Designing a minibinder against ribosomal protein uL10

The target is uL10, a protein of the large ribosomal subunit, from a Deltaproteobacteria bacterium. Its site is mostly helical, with hydrophobic side chains flanked by charged ones and a loop running between helices.

Target sequence: MNRTQKADAVAEFSDRLARAPFVAVADYRGITVEQVNGLRRALEKEGIEYRVIKNTLAKRAIAGTPMEDLGAHLTGMCGWIISGEDPVAAAKALRDNVKDLVKAEKFTVKGGYFDGQTLDPSGVAKVADLPSKEELLSLLLRTLQAAPRQVMGVIRGPARDLMYLLKNYEDKLAGSDAAE

Starting binder: QGYLELLRELQEIFAEFIERLERGEIEDPEEEIEAYEEMLERVLDVLRRHYGPEFVDRIVEAASQ

Co-folded model of the target and the binder:
């Protein structure tokens, strides 16, 4: 790849990452070419991009961006998992598609990025525990629309329950990324 | 327009509704229903901004069947 092609690759990758609400970086050293291709196809079927790029180019692409701290993980054979528009669905799909490979120690998430924050591996895993857009909307509608009109004194209960539930989701990520 | 900001916005809407009730500003059951419906509409508006009105309205319409 010549200097012009490298610059184009860096600019394209940087632009792609800038639009992604969720990104994960993984060490895939232990899997075969067939397993990588199978994983790529499974993730792409769910709208998730799996990309391999030279670490020196990736470091240039994230320099000066909110993802810059991921550069510390860019050693060895790294794969990038880049979400579509739904970051939580992407995290769930990643978890589900690599479960056996992770258990066999052939695929290791090194870190990630979610909603303006870099995350360690446990934080990446916890994003998959959040409700997706469809799950969140369904939860809110079922809870708020189930409140009986004839029980006026309890209308605040569903709102309070949801407030604490959403706070708990938010705190789950904070507890994984920072000492409290 | 991040996911965590969405969660915080929703929490604020619920907190404001609860505070109105706890301050005793709404003692009439009919006013309480109106405040609840206003709170629900604010929730839907936040979701529409974050996920787009077409998606949200489709799910809301399906749920009203």
């Amino acid at each position: 790849m010549n200097r012009t092609q490298k610059a184009d690759a860096v600019a394209e990758f940087s632009d792609r990452l800038a639009r992604a609400p969720f990104v994960a970086v993984a060490d895939y050293r232990g899997i075969t070419v067939e397993q990588v291709n199978g994983l790529r196809r499974a993730l792409e079927k769910e709208g998730i991009e799996y990309r391999v790029i030279k670490n020196t180019l990736a470091k240039r692409a994230i320099a000066g961006t909110p993802m810059e701290d991921l550069g510390a993980h860019l050693t060895g054979m790294c794969g990038w998992i880049i979400s579509g528009e739904d970051p939580v669905a992407a995290a769930k799909a990643l978890r589900d598609n690599v479960k056996d490979l992770v258990k066999a120690e052939k695929f290791t998430v090194k870190g990630g990025y979610f909603d303006g924050q870099t995350l360690d591996p446990s934080g990446v895993a916890k994003v998959a525990d959040l409700p997706s857009k469809e799950e969140l909307l369904s939860l809110l509608l079922r809870t708020l629309q189930a409140a009986p009109r004839q029980v006026m004194g309890v209308i605040r209960g569903p709102a309070r329950d949801l407030m604490y539930l959403l706070k708990n989701y938010e705190d789950k990520l904070a507890g994984s990324d920072a000492a409290e | 327009q991040g996911y965590l900001e969405l969660l915080r916005e929703l929490q604020e809407i619920f907190a404001e509704f609860i505070e109105r009730l706890e301050r005793g500003e709404i003692e009439d059951p009919e006013e309480e229903i109106e405040a609840y419906e206003e709170m629900l509409e604010r929730v839907l508006d936040v979701l529409r901004r974050h996920y787009g009105p077409e998606f949200v309205d489709r799910i809301v319409e399906a749920a009203s069947q």

The binder has three helices and 65 residues, so any residue numbered above 65 belongs to the target. Nothing here is measured: the structures are computed, and the effect of each mutation is inferred from how a prediction rates the interface. Each mutant is made from, and compared with, the best design so far, called the incumbent.

We begin with L21V and E22D in binder helix 1, where L21 rests against the target's R156 and E22 forms a salt bridge with R160. Predicted affinity rises, and this mutant becomes the incumbent. V21 keeps the contact with R156, while D22 switches its salt bridge to that same arginine. The shorter side chains may fit around R156 better, though neither can be credited separately.

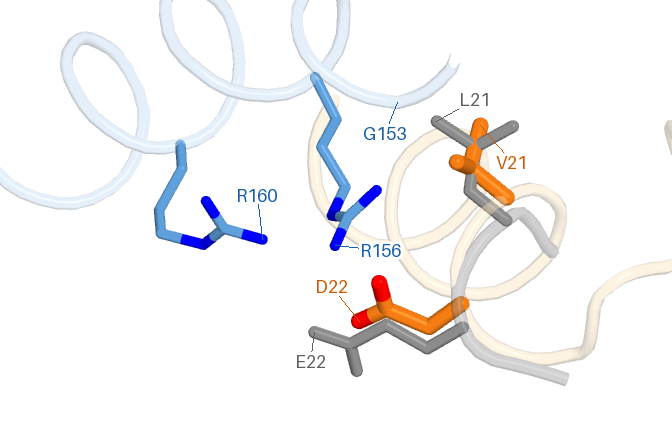
L21V and E22D near target R156 and R160, with old side chains in gray, new ones in orange and target residues in blue. These views use one predicted model apiece and draw its polar contacts as dashes; some don't hold up in repeat predictions, and the text doesn't count them.

D28S changes a binder loop residue that only grazes the target's M152. Predicted affinity holds steady, and the incumbent stays. Serine is just as peripheral, so the acidic group probably contributes little here.

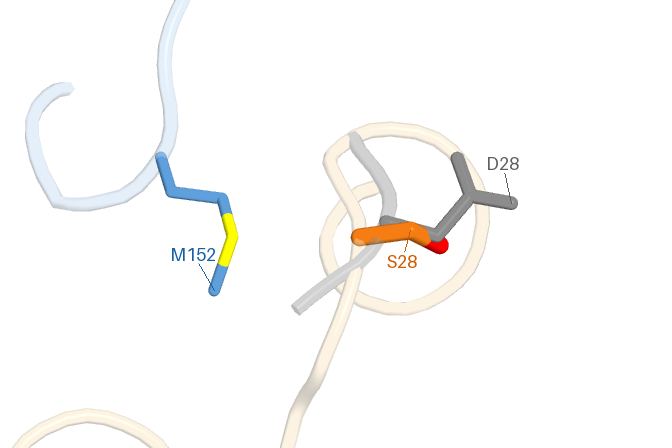
D28S beside target M152.

L4F and L6E lie near the start of helix 1. L4 sits against the target's F114, D115 and E170, with a backbone hydrogen bond to D115, while L6 just brushes L136. Predicted affinity falls sharply, and the mutant is discarded. It cannot be placed reliably on the target, so there are no new contacts to read. A crowded ring at position 4 or a charge near a leucine at position 6 could be responsible.

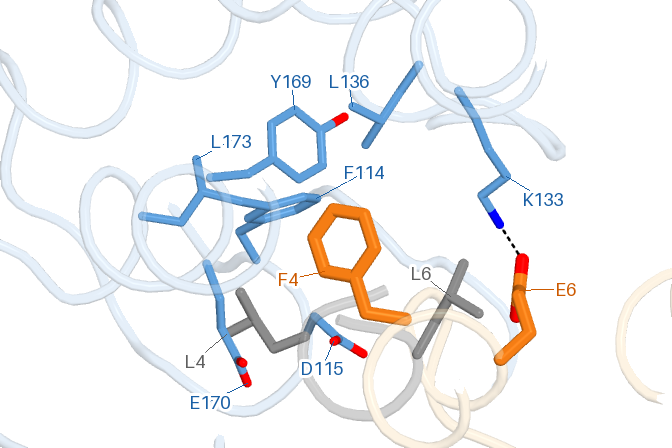
L4F and L6E with target F114, D115, L136 and E170.

The next mutant combines Q11R with Y36L. Q11 lies along the target's M163, L166 and K167 and hydrogen-bonds to E170. Y36, in helix 2, contacts L144, A147 and I155 and hydrogen-bonds to the L144 backbone. The pair lowers predicted affinity and is not kept. R11 forms a salt bridge with E170, but the binder's R8 loses its own, and the new positive charge sits close to K167. L36 gives up the hydrogen bond and the A147 contact. Either mutation could explain the decline.

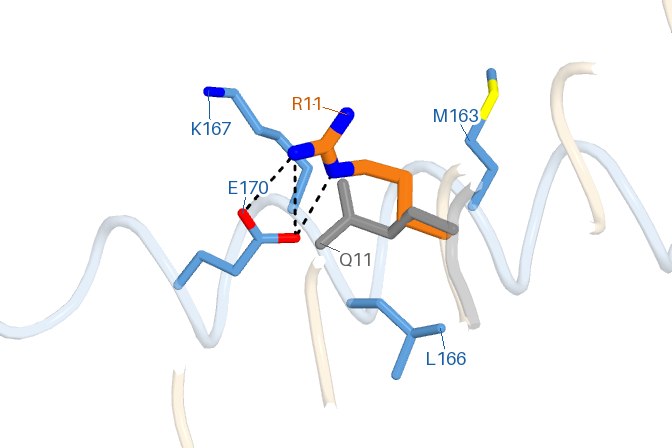
Q11R among target M163, L166, K167 and E170.

L47A trims a helix 2 leucine that leans on the target's L140. Predicted affinity is essentially unchanged, so the incumbent remains. Alanine leaves L140 and scarcely reaches L137, which suggests that this hydrophobic contact is dispensable.

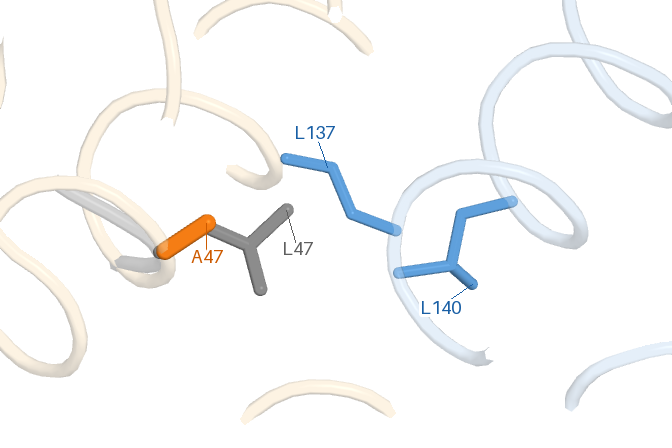
L47A near target L137 and L140.

Now consider E32I with Y36Q. E32 touches the target's M152 and hydrogen-bonds to the G153 backbone, while Y36 bonds to the backbone of L144. Predicted affinity falls, and both mutations are dropped. I32 merely rests on G153, and Q36 retains only I155. Losing both backbone hydrogen bonds plausibly loosens helix 2, although their separate costs are unknown.

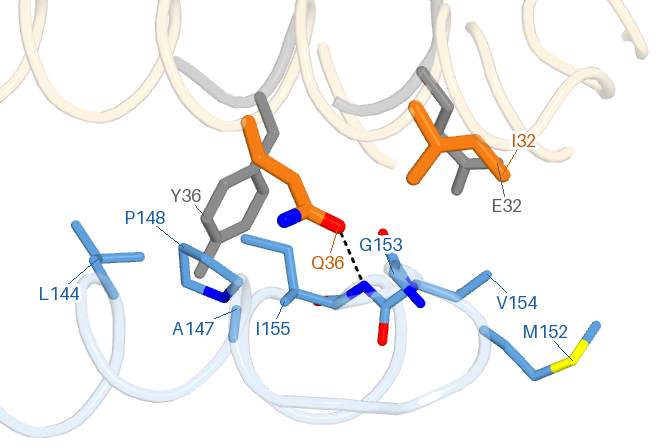
E32I and Y36Q with target L144, M152, G153 and I155.

Y36H alone replaces the tyrosine that lies against the target's L144, A147 and I155. There is no clear shift in predicted affinity, and tyrosine stays. Histidine loses A147 but preserves the other contacts, including the hydrogen bond to L144. A smaller ring that can donate this bond appears sufficient.

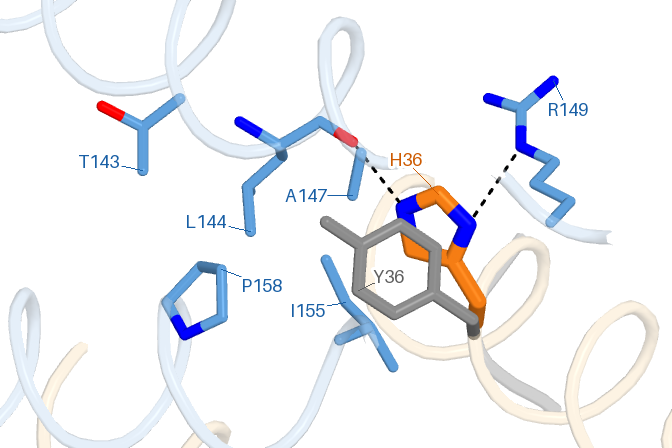
Y36H with target L144, A147, R149 and I155.

In the L6F and F55G mutant, the residues replaced are L6, at the fringe of the target's L136, and F55, which lies in helix 3 across K133, E134 and L137. A large fall in predicted affinity rules it out. No dependable binding arrangement emerges. Glycine removes a broad contact and tends to destabilize helices, but the added bulk at position 6 may also be at fault.

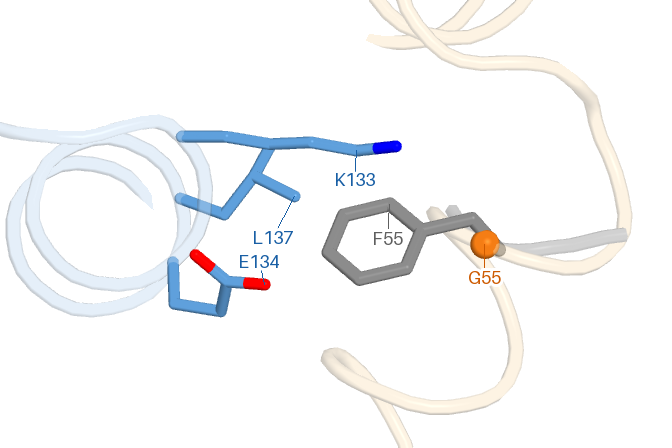
F55G beside target K133, E134 and L137.

F14V alters a helix 1 residue nestled among the target's L140, L144, A159, L162, M163 and L166. Predicted affinity falls steeply, and F14 is retained. Valine reaches only A159, and the binder's L10 and Q11 lose their contacts with L166 and M163, respectively. Because this is a single mutation, it gives good grounds to infer that the pocket needs a large hydrophobic side chain.

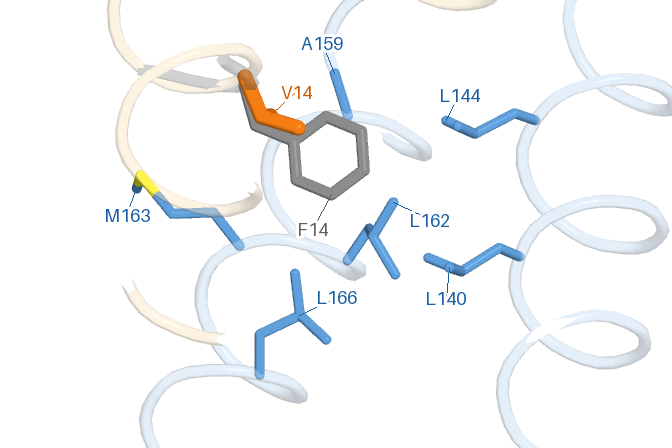
F14V among target L140, L144, A159, L162, M163 and L166.

F14R with Y36I changes that pocket residue together with the tyrosine bonded to the L144 backbone. Predicted affinity falls far below the incumbent's, and the pair is rejected. The position of the binder becomes uncertain. Arginine would bring charge into a nonpolar pocket, and isoleucine has no side-chain hydrogen bond donor, so both may contribute.

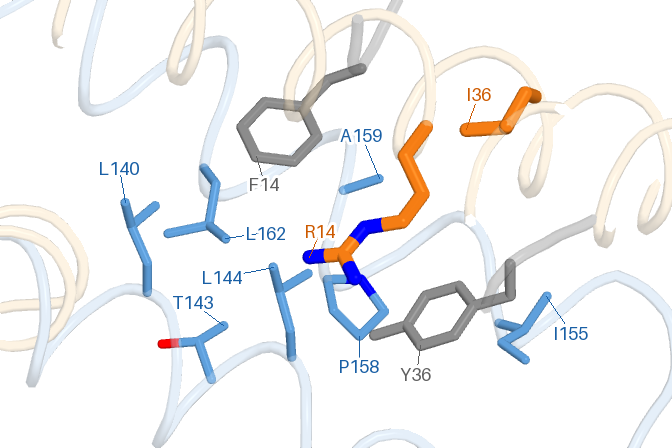
F14R and Y36I overlaid on the incumbent's pose, with target L140, L144, I155 and L162.

Y36G removes the side chain that spans the target's L144, A147 and I155. Down goes predicted affinity, and the incumbent stands. Glycine makes only a glancing contact with M152, and the binder's P29 loses its hold on that methionine. Position 36 therefore seems to matter in its own right, through packing, hydrogen bonding or helix stability.

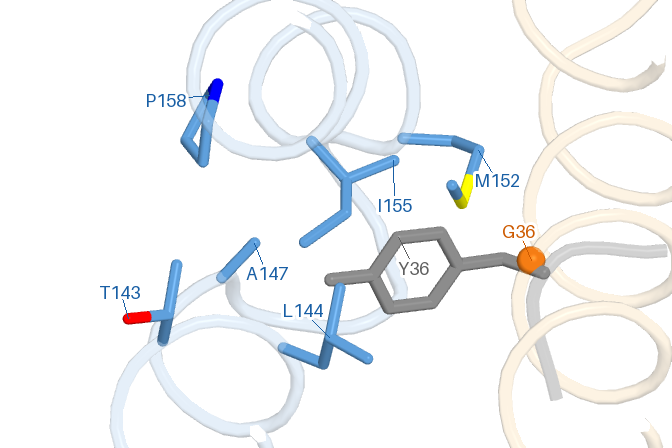
Y36G with target L144, A147, M152 and I155.

I33S replaces a helix 2 isoleucine that presses on the target's R149. Predicted affinity rises, giving a new incumbent. Serine hardly reaches R149 and no new contact appears, so the contacts do not explain the gain. A small polar residue may simply be more comfortable beside the arginine.

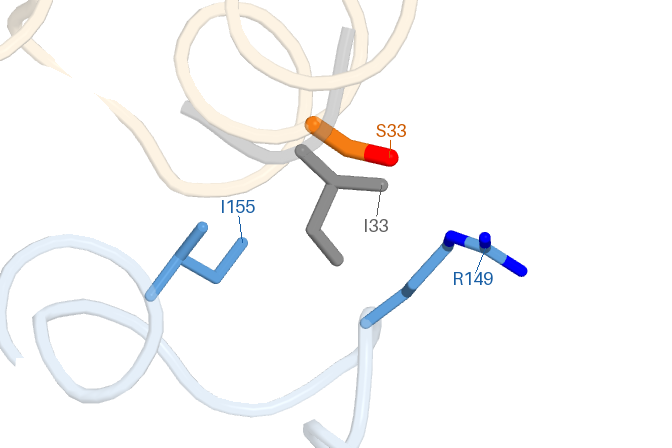
I33S near target R149 and I155.

Q11I changes the glutamine that lies along the target's M163, L166 and K167 and bonds to E170. Predicted affinity stays level, and Q11 remains. Isoleucine keeps L166 and K167 but loses M163 and the hydrogen bond, suggesting that this bond is not essential.

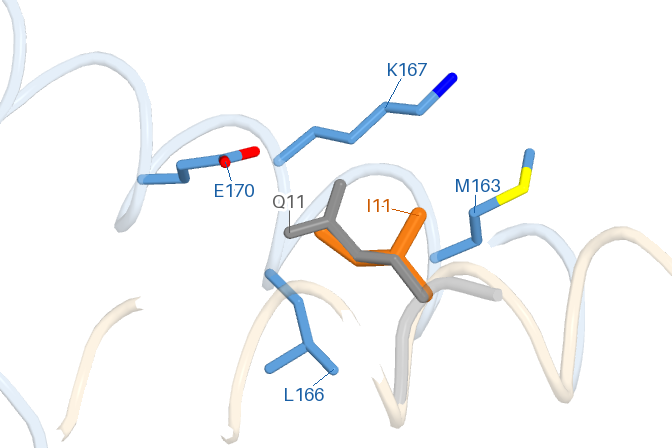
Q11I among target M163, L166, K167 and E170.

Y36H returns, paired with A63F. Y36 now contacts the target's L144 and I155 and still bonds to the L144 backbone, while A63, in helix 3, only skims L141 and Q145. With a rise in predicted affinity, this mutant takes over as incumbent. H36 keeps the backbone bond, contacts A147, R149 and I155, and adds a hydrogen bond to R149. F63 spreads over S138, L141 and R142. Since Y36H alone was neutral, the added phenylalanine surface is a plausible cause. However, that test preceded I33S, and histidine makes new contacts here, so both may help.

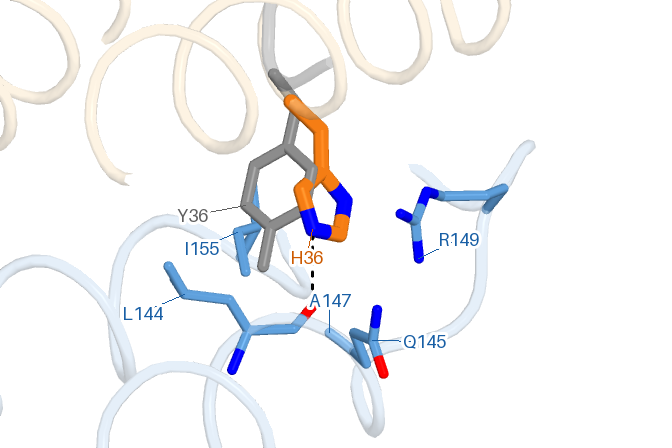
Y36H with target L144, A147, R149 and I155.

E37G and V60A remove, respectively, a salt bridge to the target's R149 and a contact with L141. Predicted affinity is much the same, and neither is adopted. Both new residues are nearly out of reach of their former partners. H36 and F63 may already engage those partners adequately, and new contacts from the binder's L10 to L140 and L47 to L137 could compensate.

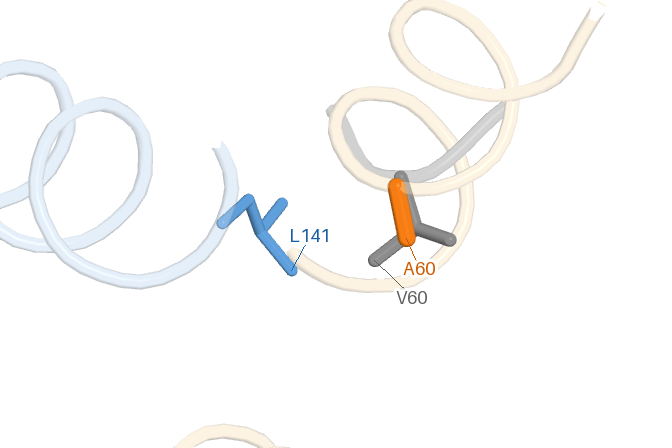
V60A beside target L141.

The best design overall carries L21V, E22D, I33S, Y36H and A63F. Its predicted affinity is far above that of the start, and its interface is modelled with confidence.

Final binder: QGYLELLRELQEIFAEFIERVDRGEIEDPEEESEAHEEMLERVLDVLRRHYGPEFVDRIVEAFSQ

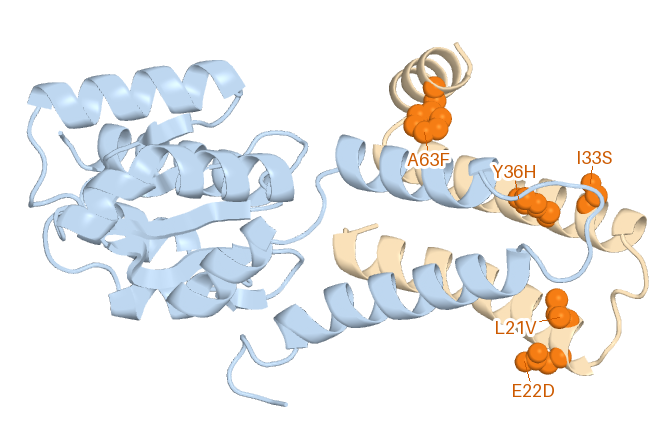
The final complex, with the target in pale blue, the binder in pale orange and side chains that differ from the start as orange spheres.

The predictions favor, above all, a large hydrophobic side chain at binder position 14, filling the pocket formed by the target's L140, L144, L162 and their neighbors. At position 36 they favor a ring that hydrogen-bonds to the L144 backbone, either tyrosine or histidine, and at position 33 serine over isoleucine. Evidence from paired mutations also supports valine and aspartate at 21 and 22 beside R156, and phenylalanine at 63 over L141. Positions 28 and 47 tolerate smaller residues, as do 37 and 60 once H36 and F63 are present, and position 11 accepts isoleucine.

The clearest things to avoid are shrinking F14 to valine and stripping position 36 to glycine. Charge at 14, arginine at 11, and replacement of L4, L6, E32 or F55 also call for caution, although each lowers predicted affinity only in tests alongside another mutation.